Designing a minibinder against a Hyphomicrobiales cupin

The binder covers a patch of the target made of a short helix and the loops around it, where hydrophobic side chains sit among acidic ones and exposed backbone. The target is a cupin type-2 domain-containing protein from Hyphomicrobiales, and the 90-residue minibinder meets it with its second and third helices. Every structure and binding effect here is computed, not measured.

Target sequence: MVDTKPAVILRSPGDFETFRIKAEDGNYMAMIVDTVKDDVPFNVFFEVFEPDGATPLHHHGYAHEMFFVLKGEGESVCDGKTLPIKTGDAFLVRPGNDHIVRNTGADKLYCLTVMVPNEGFAELVRSGIPMDLPQADLDLLTVRS

Starting binder: MSPEEKLEEVLESLRKQYEEMLEFIRENLKDDPEFLEKMTEVLDAMYRSMVDEARRAFDDGLSEYLEQYEETFRYKLEYMKERILRRKKQ

In silico complex, binder last:
């Protein structure tokens, strides 16, 4: 008997494993596609920034990271240059550049984040503090058109 | 230095950092075997991922990024060390 991987992996918002990397961080990440768990060369996160929340100042040494703003407003700060972002915007951060994504709105900032390749990031996220994805965030992802 | 020599130098640096971090985990979590096992598994997976990705970058002609792998791994390992030390204080 030969076991094979499923051709399709379906994950619903209630099943997203969610972590805060450090307790004091103003953001957290729900794993949609996990390079290790799903055996693929990229990650996809639903990333949530609380009001006044931000990524730490950071850079990826070799990975590209794209953010798609699902809802909210904020700014990307890279190499001292500020770029306002809002619902519907998408932006790419090239490796080797220090950057911050910051929520400048009164409500949560929601992003779909893609990272290629993994650069050990999924492992870092999973080493964090597990949490339930709050109902308000689930409501965003399950809003009917 | 040739691209091949550069790759080998970076892979050696990653291996050294991995071995030093393994020792740190074992020394600092010896009284917490479940967390020791979890952190070891995270480290092993991270190391393999970064080695594979460095080799792929080399194969794809992206040698200009190879030096960044050493610093990137160090950054991630420092973050893990902070998590381990904070847990010991609890």
């Amino acid at each position: 008997m030969v076991d094979t991987k499923p051709a399709v992996i379906l994950r619903s918002p209630g099943d997203f494993e969610t972590f805060r990397i450090k307790a004091e961080d103003g953001n957290y990440m729900a794993m949609i596609v996990d390079t290790v768990k799903d055996d693929v060369p990229f990650n996809v996160f639903f990333e949530v920034f609380e009001p006044d929340g931000a990524t730490p100042l950071h850079h990826h040494g070799y990975a590209h990271e794209m953010f798609f703003v699902l809802k909210g407003e904020g700014e990307s700060v890279c190499d001292g240059k500020t770029l306002p972002i809002k619902t519907g915007d998408a932006f790419l951060v090239r490796p080797g550049n220090d950057h911050i994504v910051r929520n400048t709105g009164a409500d949560k900032l929601y992003c779909l984040t893609v990272m290629v390749p993994n650069e050990g990031f999924a492992e870092l996220v999973r080493s964090g503090i597990p949490m339930d994805l709050p109902q308000a965030d689930l409501d965003l992802l399950t809003v009917r058109s | 230095m040739s691209p091949e020599e550069k790759l080998e130098e970076v892979l050696e640096s990653l291996r050294k950092q991995y071995e030093e971090m393994l020792e740190f985990i074992r020394e600092n979590l010896k009284d917490d075997p479940e967390f020791l096992e979890k952190m070891t598994e995270v480290l092993d997976a991270m190391y393999r991922s970064m080695v594979d990705e460095a080799r792929r970058a080399f194969d794809d002609g992206l040698s200009e990024y190879l030096e960044q792998y050493e610093e990137t791994f160090r950054y991630k390992l420092e973050y893990m060390k902070e998590r381990i030390l904070r847990r010991k204080k609890q």

Each round changes the running best, initially this starting binder, and is compared with it.

1. Ala45 to Ile, Glu53 to Asp and Tyr69 to Glu are together predicted to be very damaging, with no reliable binding mode. Ala45 originally rests on the target's Glu123 and Tyr69 on its Tyr62, while Glu53 hydrogen-bonds to the target's Tyr62 and the backbone of Asn118 and Glu119. A shorter Asp may not reach those partners, but the three effects cannot be separated.

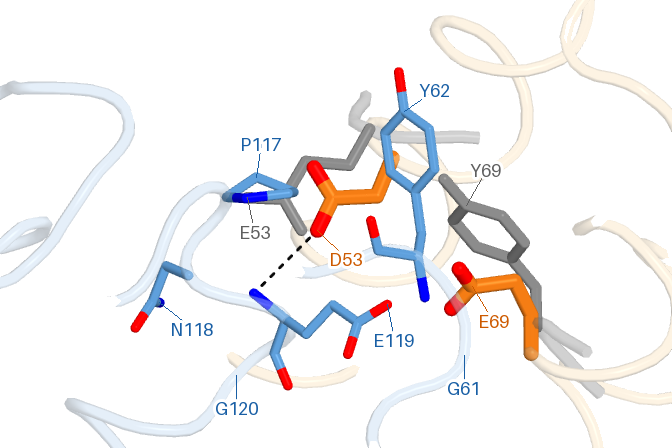
Glu53 to Asp and Tyr69 to Glu near target Tyr62, Asn118 and Glu119, with old side chains gray, new ones orange and target residues blue. Throughout, dashed lines are the polar contacts of just the one model drawn; the description keeps to bonds found in a majority of the models.

2. With Met46 to Lys and Met50 to His, the modelled interaction gets much weaker, and the binder's placement becomes uncertain. Met46 normally lies against the target's Gly120, Glu123 and Leu124, and Met50 against its Tyr62 and Glu119. Polar replacements probably fit poorly where these flexible, greasy side chains sit.

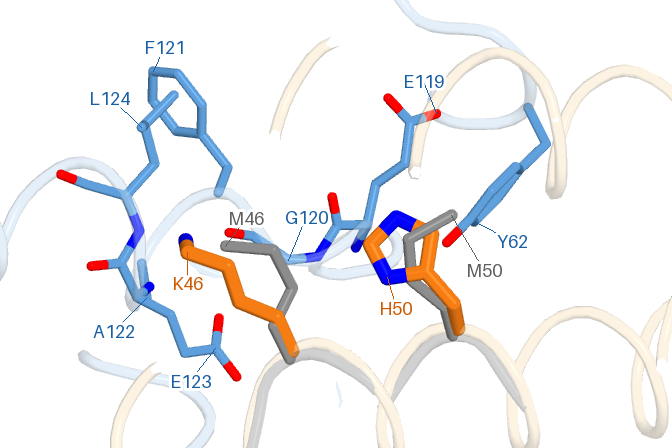
Met46 to Lys and Met50 to His, overlaid on the earlier pose, near target Tyr62, Gly120 and Leu124.

3. Met46 to Asn, alone, is predicted to destabilize the complex severely. No convincing arrangement remains. Asn is short and polar, so it probably cannot cover the target's Gly120 and Leu124 as Met does.

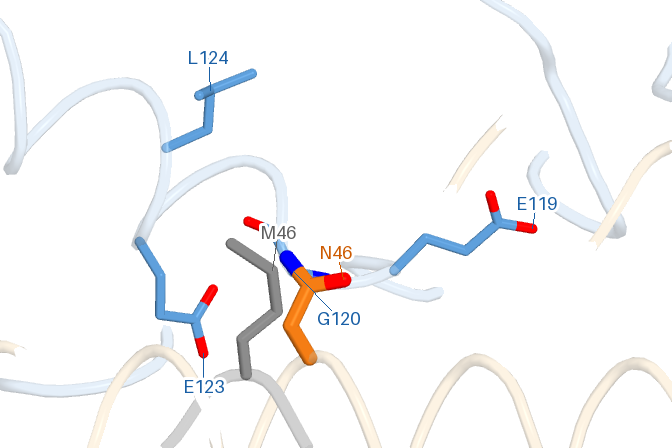
Met46 to Asn beside target Gly120, Glu123 and Leu124.

4. Ala45 to Tyr and Arg83 to Trp are predicted to be highly damaging, again leaving no dependable model of the complex. Arg83 had hydrogen-bonded to the backbone of the target's Ser127 and leaned on Gly128. Either bulky ring could be hard to accommodate.

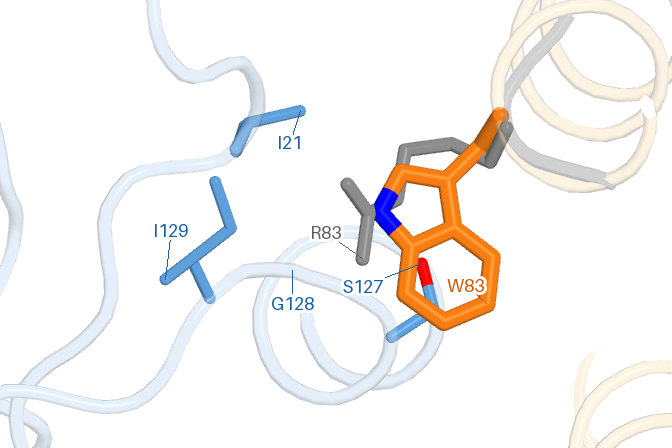
Arg83 to Trp, overlaid on the earlier pose, near target Ser127 and Gly128.

5. Lys76 to Arg is predicted to be tolerated, with essentially no change. Where Lys rests on the target's Glu119, Arg hydrogen-bonds to that residue's backbone and to His60, and touches Phe121. Elsewhere, the binder's Met50 and Glu53 give up interactions with target Tyr62, which may offset the gains. The starting binder remains the running best.

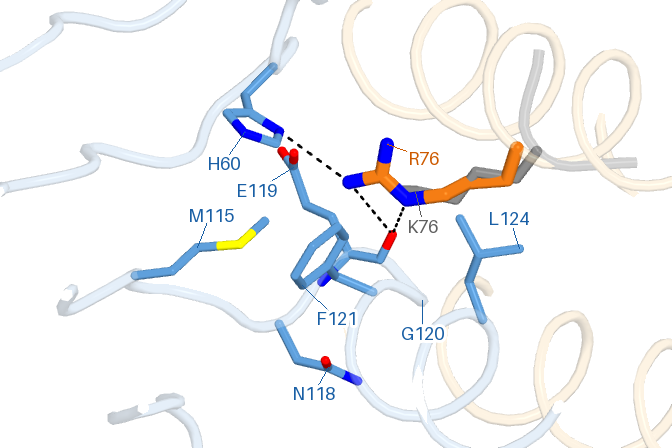
Lys76 to Arg among target His60, Glu119 and Phe121.

6. Pairing Met46 to Lys with Arg83 to His makes the modelled interaction far weaker, and the binder finds no clear position. His may be too short to reach the backbone of target Ser127, although losing Met46 could be enough, as round 3 suggests.

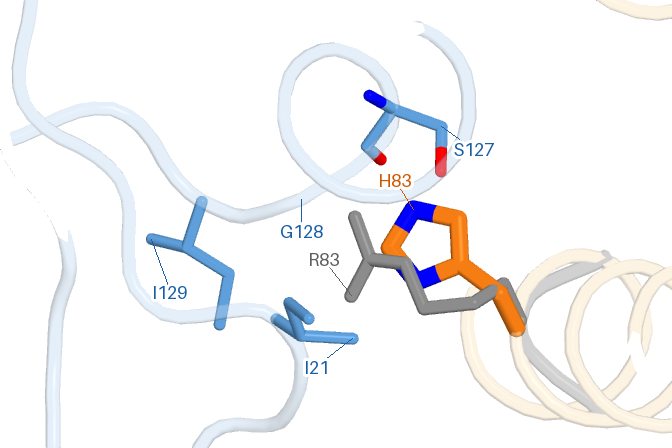
Arg83 to His, overlaid on the earlier pose, near target Ser127 and Gly128.

7. Ala45 to Leu, Gln68 to Ser and Tyr79 to Ile are jointly predicted to stabilize the complex. Gln68 only grazed the target's Gly61, whereas Ser hydrogen-bonds to its backbone and nestles against Gly61 and Tyr62. Ile79 keeps Tyr's contact with target Leu124 but lets go of Ile21 and Lys22, and Leu45 merely brushes target Glu123. The new hydrogen bond is a plausible contributor, though it is not tested alone. All three changes enter the running best.

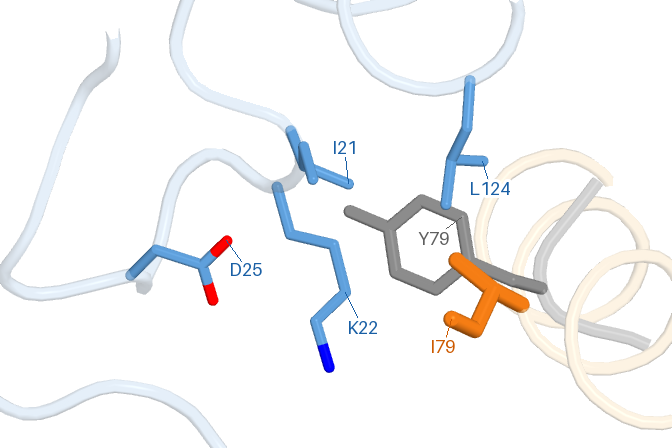
Tyr79 to Ile beside target Ile21, Lys22 and Leu124.

8. Val42 to Ile with Leu45 to Lys is predicted to be advantageous. In the running best, Val42 touches the target's Ser127, and Ile, one carbon larger, also reaches Glu123. Lys45 makes only glancing contact with target Val36 and Glu123, though its charge may suit the nearby acid. A salt bridge from binder Glu82 to target Lys22 is lost. Both changes are carried forward, with their separate shares unknown.

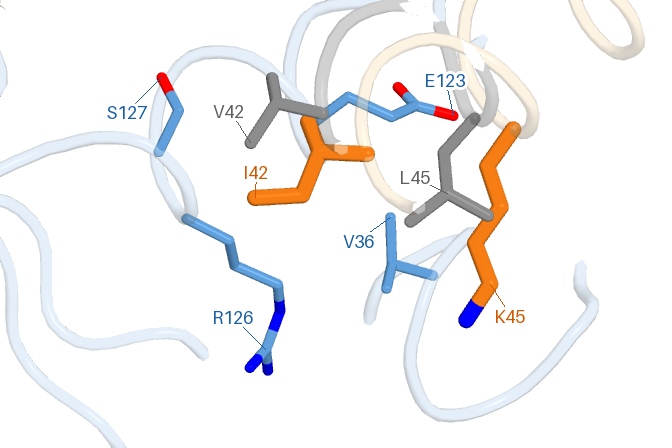
Val42 to Ile and Leu45 to Lys near target Val36, Glu123 and Ser127.

9. The modelled interaction gets weaker with Ile79 to Gln and Arg83 to Met. Gln still meets the target's Leu124, and Met settles on Ser127, which Arg only skims in the running best. The contacts offer little explanation, though a polar amide may be a poorer neighbor for leucine.

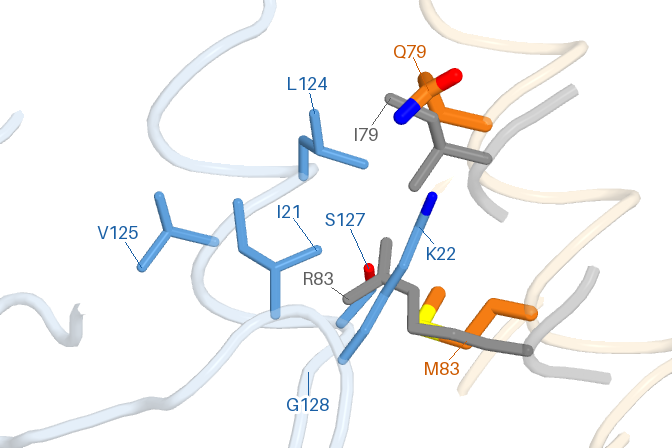
Ile79 to Gln and Arg83 to Met near target Leu124, Ser127 and Gly128.

10. Lys76 to Pro and Arg86 to Asn are predicted to destabilize the complex greatly. By now Lys76 forms a salt bridge and a backbone hydrogen bond with the target's Glu119 and lies along Gly120, Phe121 and Leu124. Pro keeps only the Leu124 contact and may distort the binder's helix. Asn86 gives up Arg's salt bridge to target Glu24, so two charge pairs disappear at once.

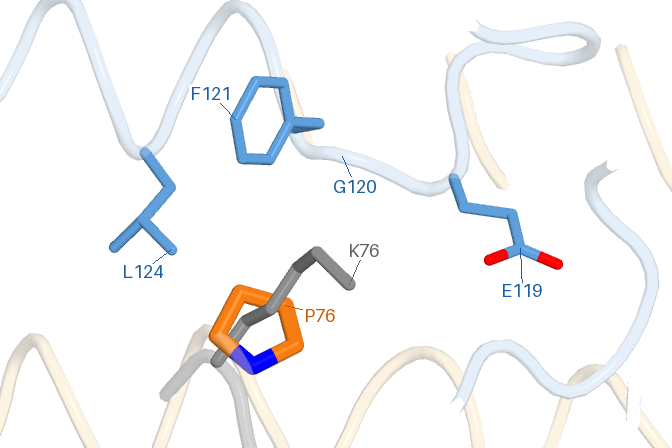
Lys76 to Pro beside target Glu119, Phe121 and Leu124.

11. Met46 to Lys, by itself, is predicted to be severely damaging, with no trustworthy docked structure. Lys is about as long as Met, so length alone seems insufficient. The spot between the target's Gly120, Glu123 and Leu124 appears to need a hydrophobic side chain, despite the neighboring acid.

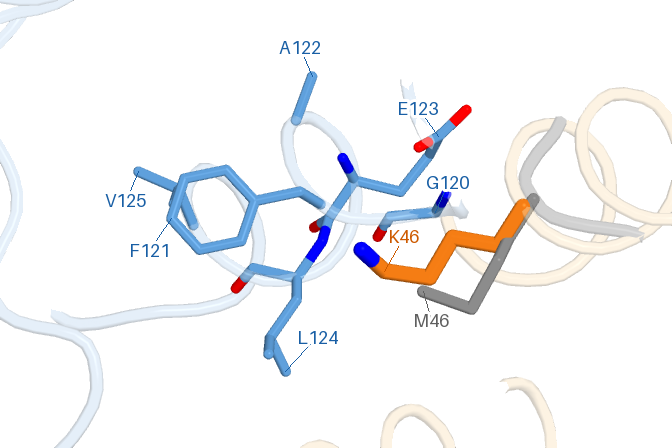
Met46 to Lys, overlaid on the earlier pose, near target Gly120, Glu123 and Leu124.

12. Ile42 to Phe and Ile79 to Val leave the modelled interaction much weaker. Phe keeps the target's Ser127 but trades Glu123 for Arg126, while Val keeps Leu124 and adds Lys22. These contacts do not account for so large a drop, though the ring may fit awkwardly against the target's helix.

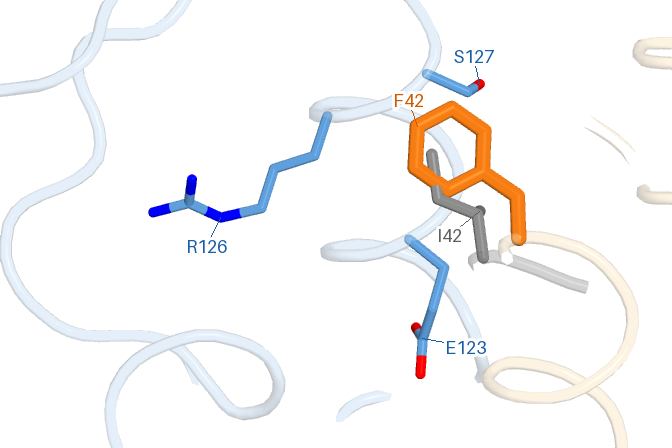
Ile42 to Phe beside target Glu123, Arg126 and Ser127.

13. Combining Ile42 to Asn, Met46 to Asn and Arg83 to Met is predicted to be very damaging, and the binding mode is unresolved. Two hydrophobic side chains facing the target's Glu123, Leu124 and Ser127 become small and polar. Asn46 was already harmful alone, so this says little about the other changes.

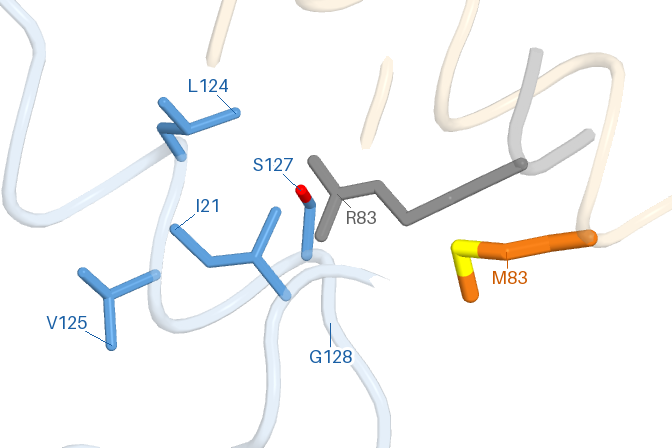
Arg83 to Met near target Ile21, Ser127 and Gly128.

14. Ile42 to Leu and Lys45 to Ile are predicted to destabilize the complex sharply, leaving no credible placement. Leu branches differently from Ile and may sit less well on the target's Glu123 and Ser127, while Ile45 removes a positive charge near Glu123. The earlier contacts do not reveal which matters.

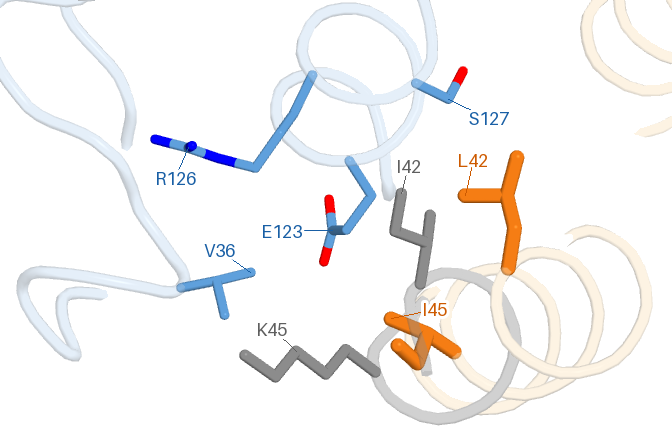
Ile42 to Leu and Lys45 to Ile near target Val36, Glu123 and Ser127.

15. After Glu53 to Leu and Glu71 to Gln, the modelled interaction is far weaker and the complex poorly defined. Glu71 had hardly any contact with the target's His59, so Glu53 is the likelier cause. A Leu side chain cannot make its hydrogen bonds to target Tyr62 and the Asn118 and Glu119 backbone.

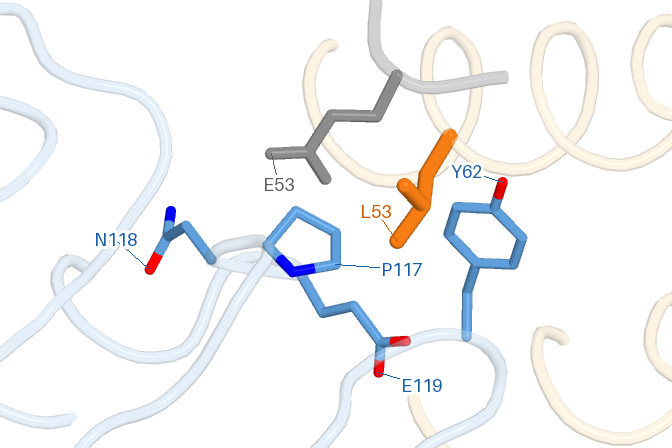
Glu53 to Leu beside target Tyr62, Asn118 and Glu119.

16. Lys38 to Tyr is predicted to be strongly advantageous. Lys scarcely reaches the target's Arg126, whereas Tyr hydrogen-bonds to its backbone. The binder's Ile42 now also rests on target Arg126, Lys45 settles on target Val36, and Glu82 regains its salt bridge to target Lys22. Replacing a positive charge beside an arginine with a neutral hydrogen-bond donor probably secures this edge of the interface. Tyr38 joins the running best.

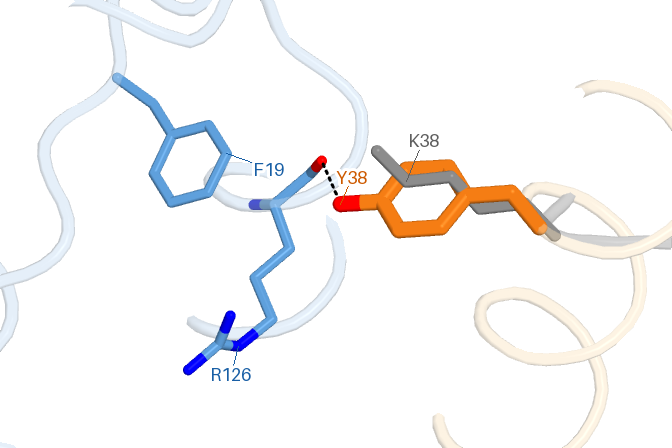
Lys38 to Tyr near target Phe19 and Arg126.

17. Met46 to Thr with Tyr65 to Val is predicted to be highly damaging. Thr loses the target's Gly120 and Leu124 and only grazes Glu123, while Val makes no lasting contact where Tyr covered target Tyr62 and Pro95. The binder shifts, and its Glu53 loses the hydrogen bond to target Tyr62 and ends up near the like-charged Glu119. Both replacements are probably too small to keep it seated.

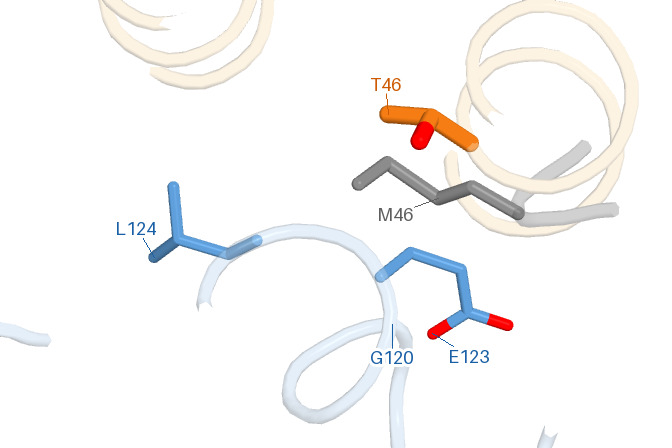
Met46 to Thr beside target Gly120, Glu123 and Leu124.

18. Tyr69 to Phe is predicted to be tolerated, with no appreciable gain or loss. Either ring rests on the target's Tyr62, suggesting that the hydroxyl adds little. The running best keeps Tyr69.

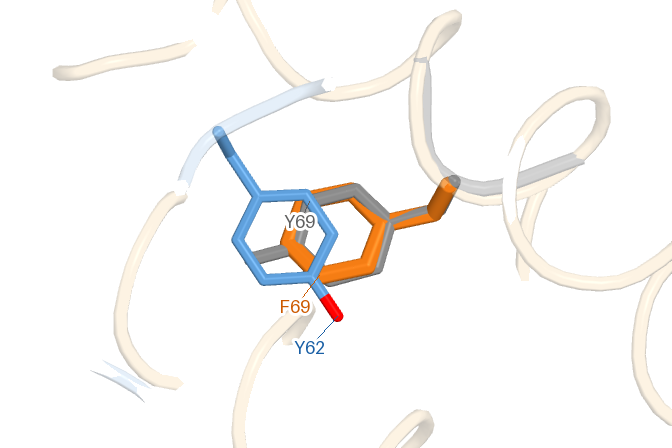
Tyr69 to Phe beside target Tyr62.

The overall best comes from round 16 and is predicted to bind far more strongly than the starting binder. It carries Lys38 to Tyr, Val42 to Ile, Ala45 to Lys, Gln68 to Ser and Tyr79 to Ile.

Final binder: MSPEEKLEEVLESLRKQYEEMLEFIRENLKDDPEFLEYMTEILDKMYRSMVDEARRAFDDGLSEYLESYEETFRYKLEIMKERILRRKKQ

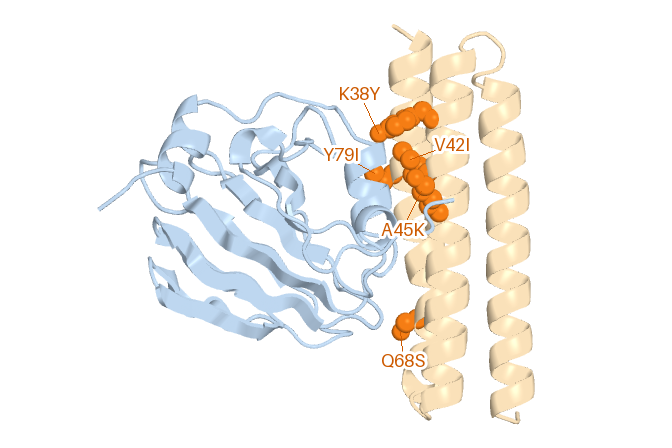
The final complex, with the target pale blue, the binder pale orange and side chains that differ from the start as orange spheres.

Against this target, the predictions favor hydrophobic cover for its short helix, above all Met46 over target Gly120 and Leu124, flanked by Ile42 and Ile79. They also favor hydrogen bonds to exposed target backbone: Tyr38 to Arg126, Glu53 to Asn118 and Glu119, Ser68 to Gly61, and Arg83 to Ser127 and Gly128. Of these, only Tyr38 is tested alone. Binder position 76 suits a long, positive side chain near target Glu119, and position 69 accepts Tyr or Phe against target Tyr62, which the binder's Met50 and Tyr65 also cover.

The clearest thing to avoid is a polar or charged residue at binder position 46. Replacing Glu53, shrinking Tyr65, putting Pro at 76, or using Phe or Leu at 42 also looks unfavorable, though that evidence comes only from combined changes.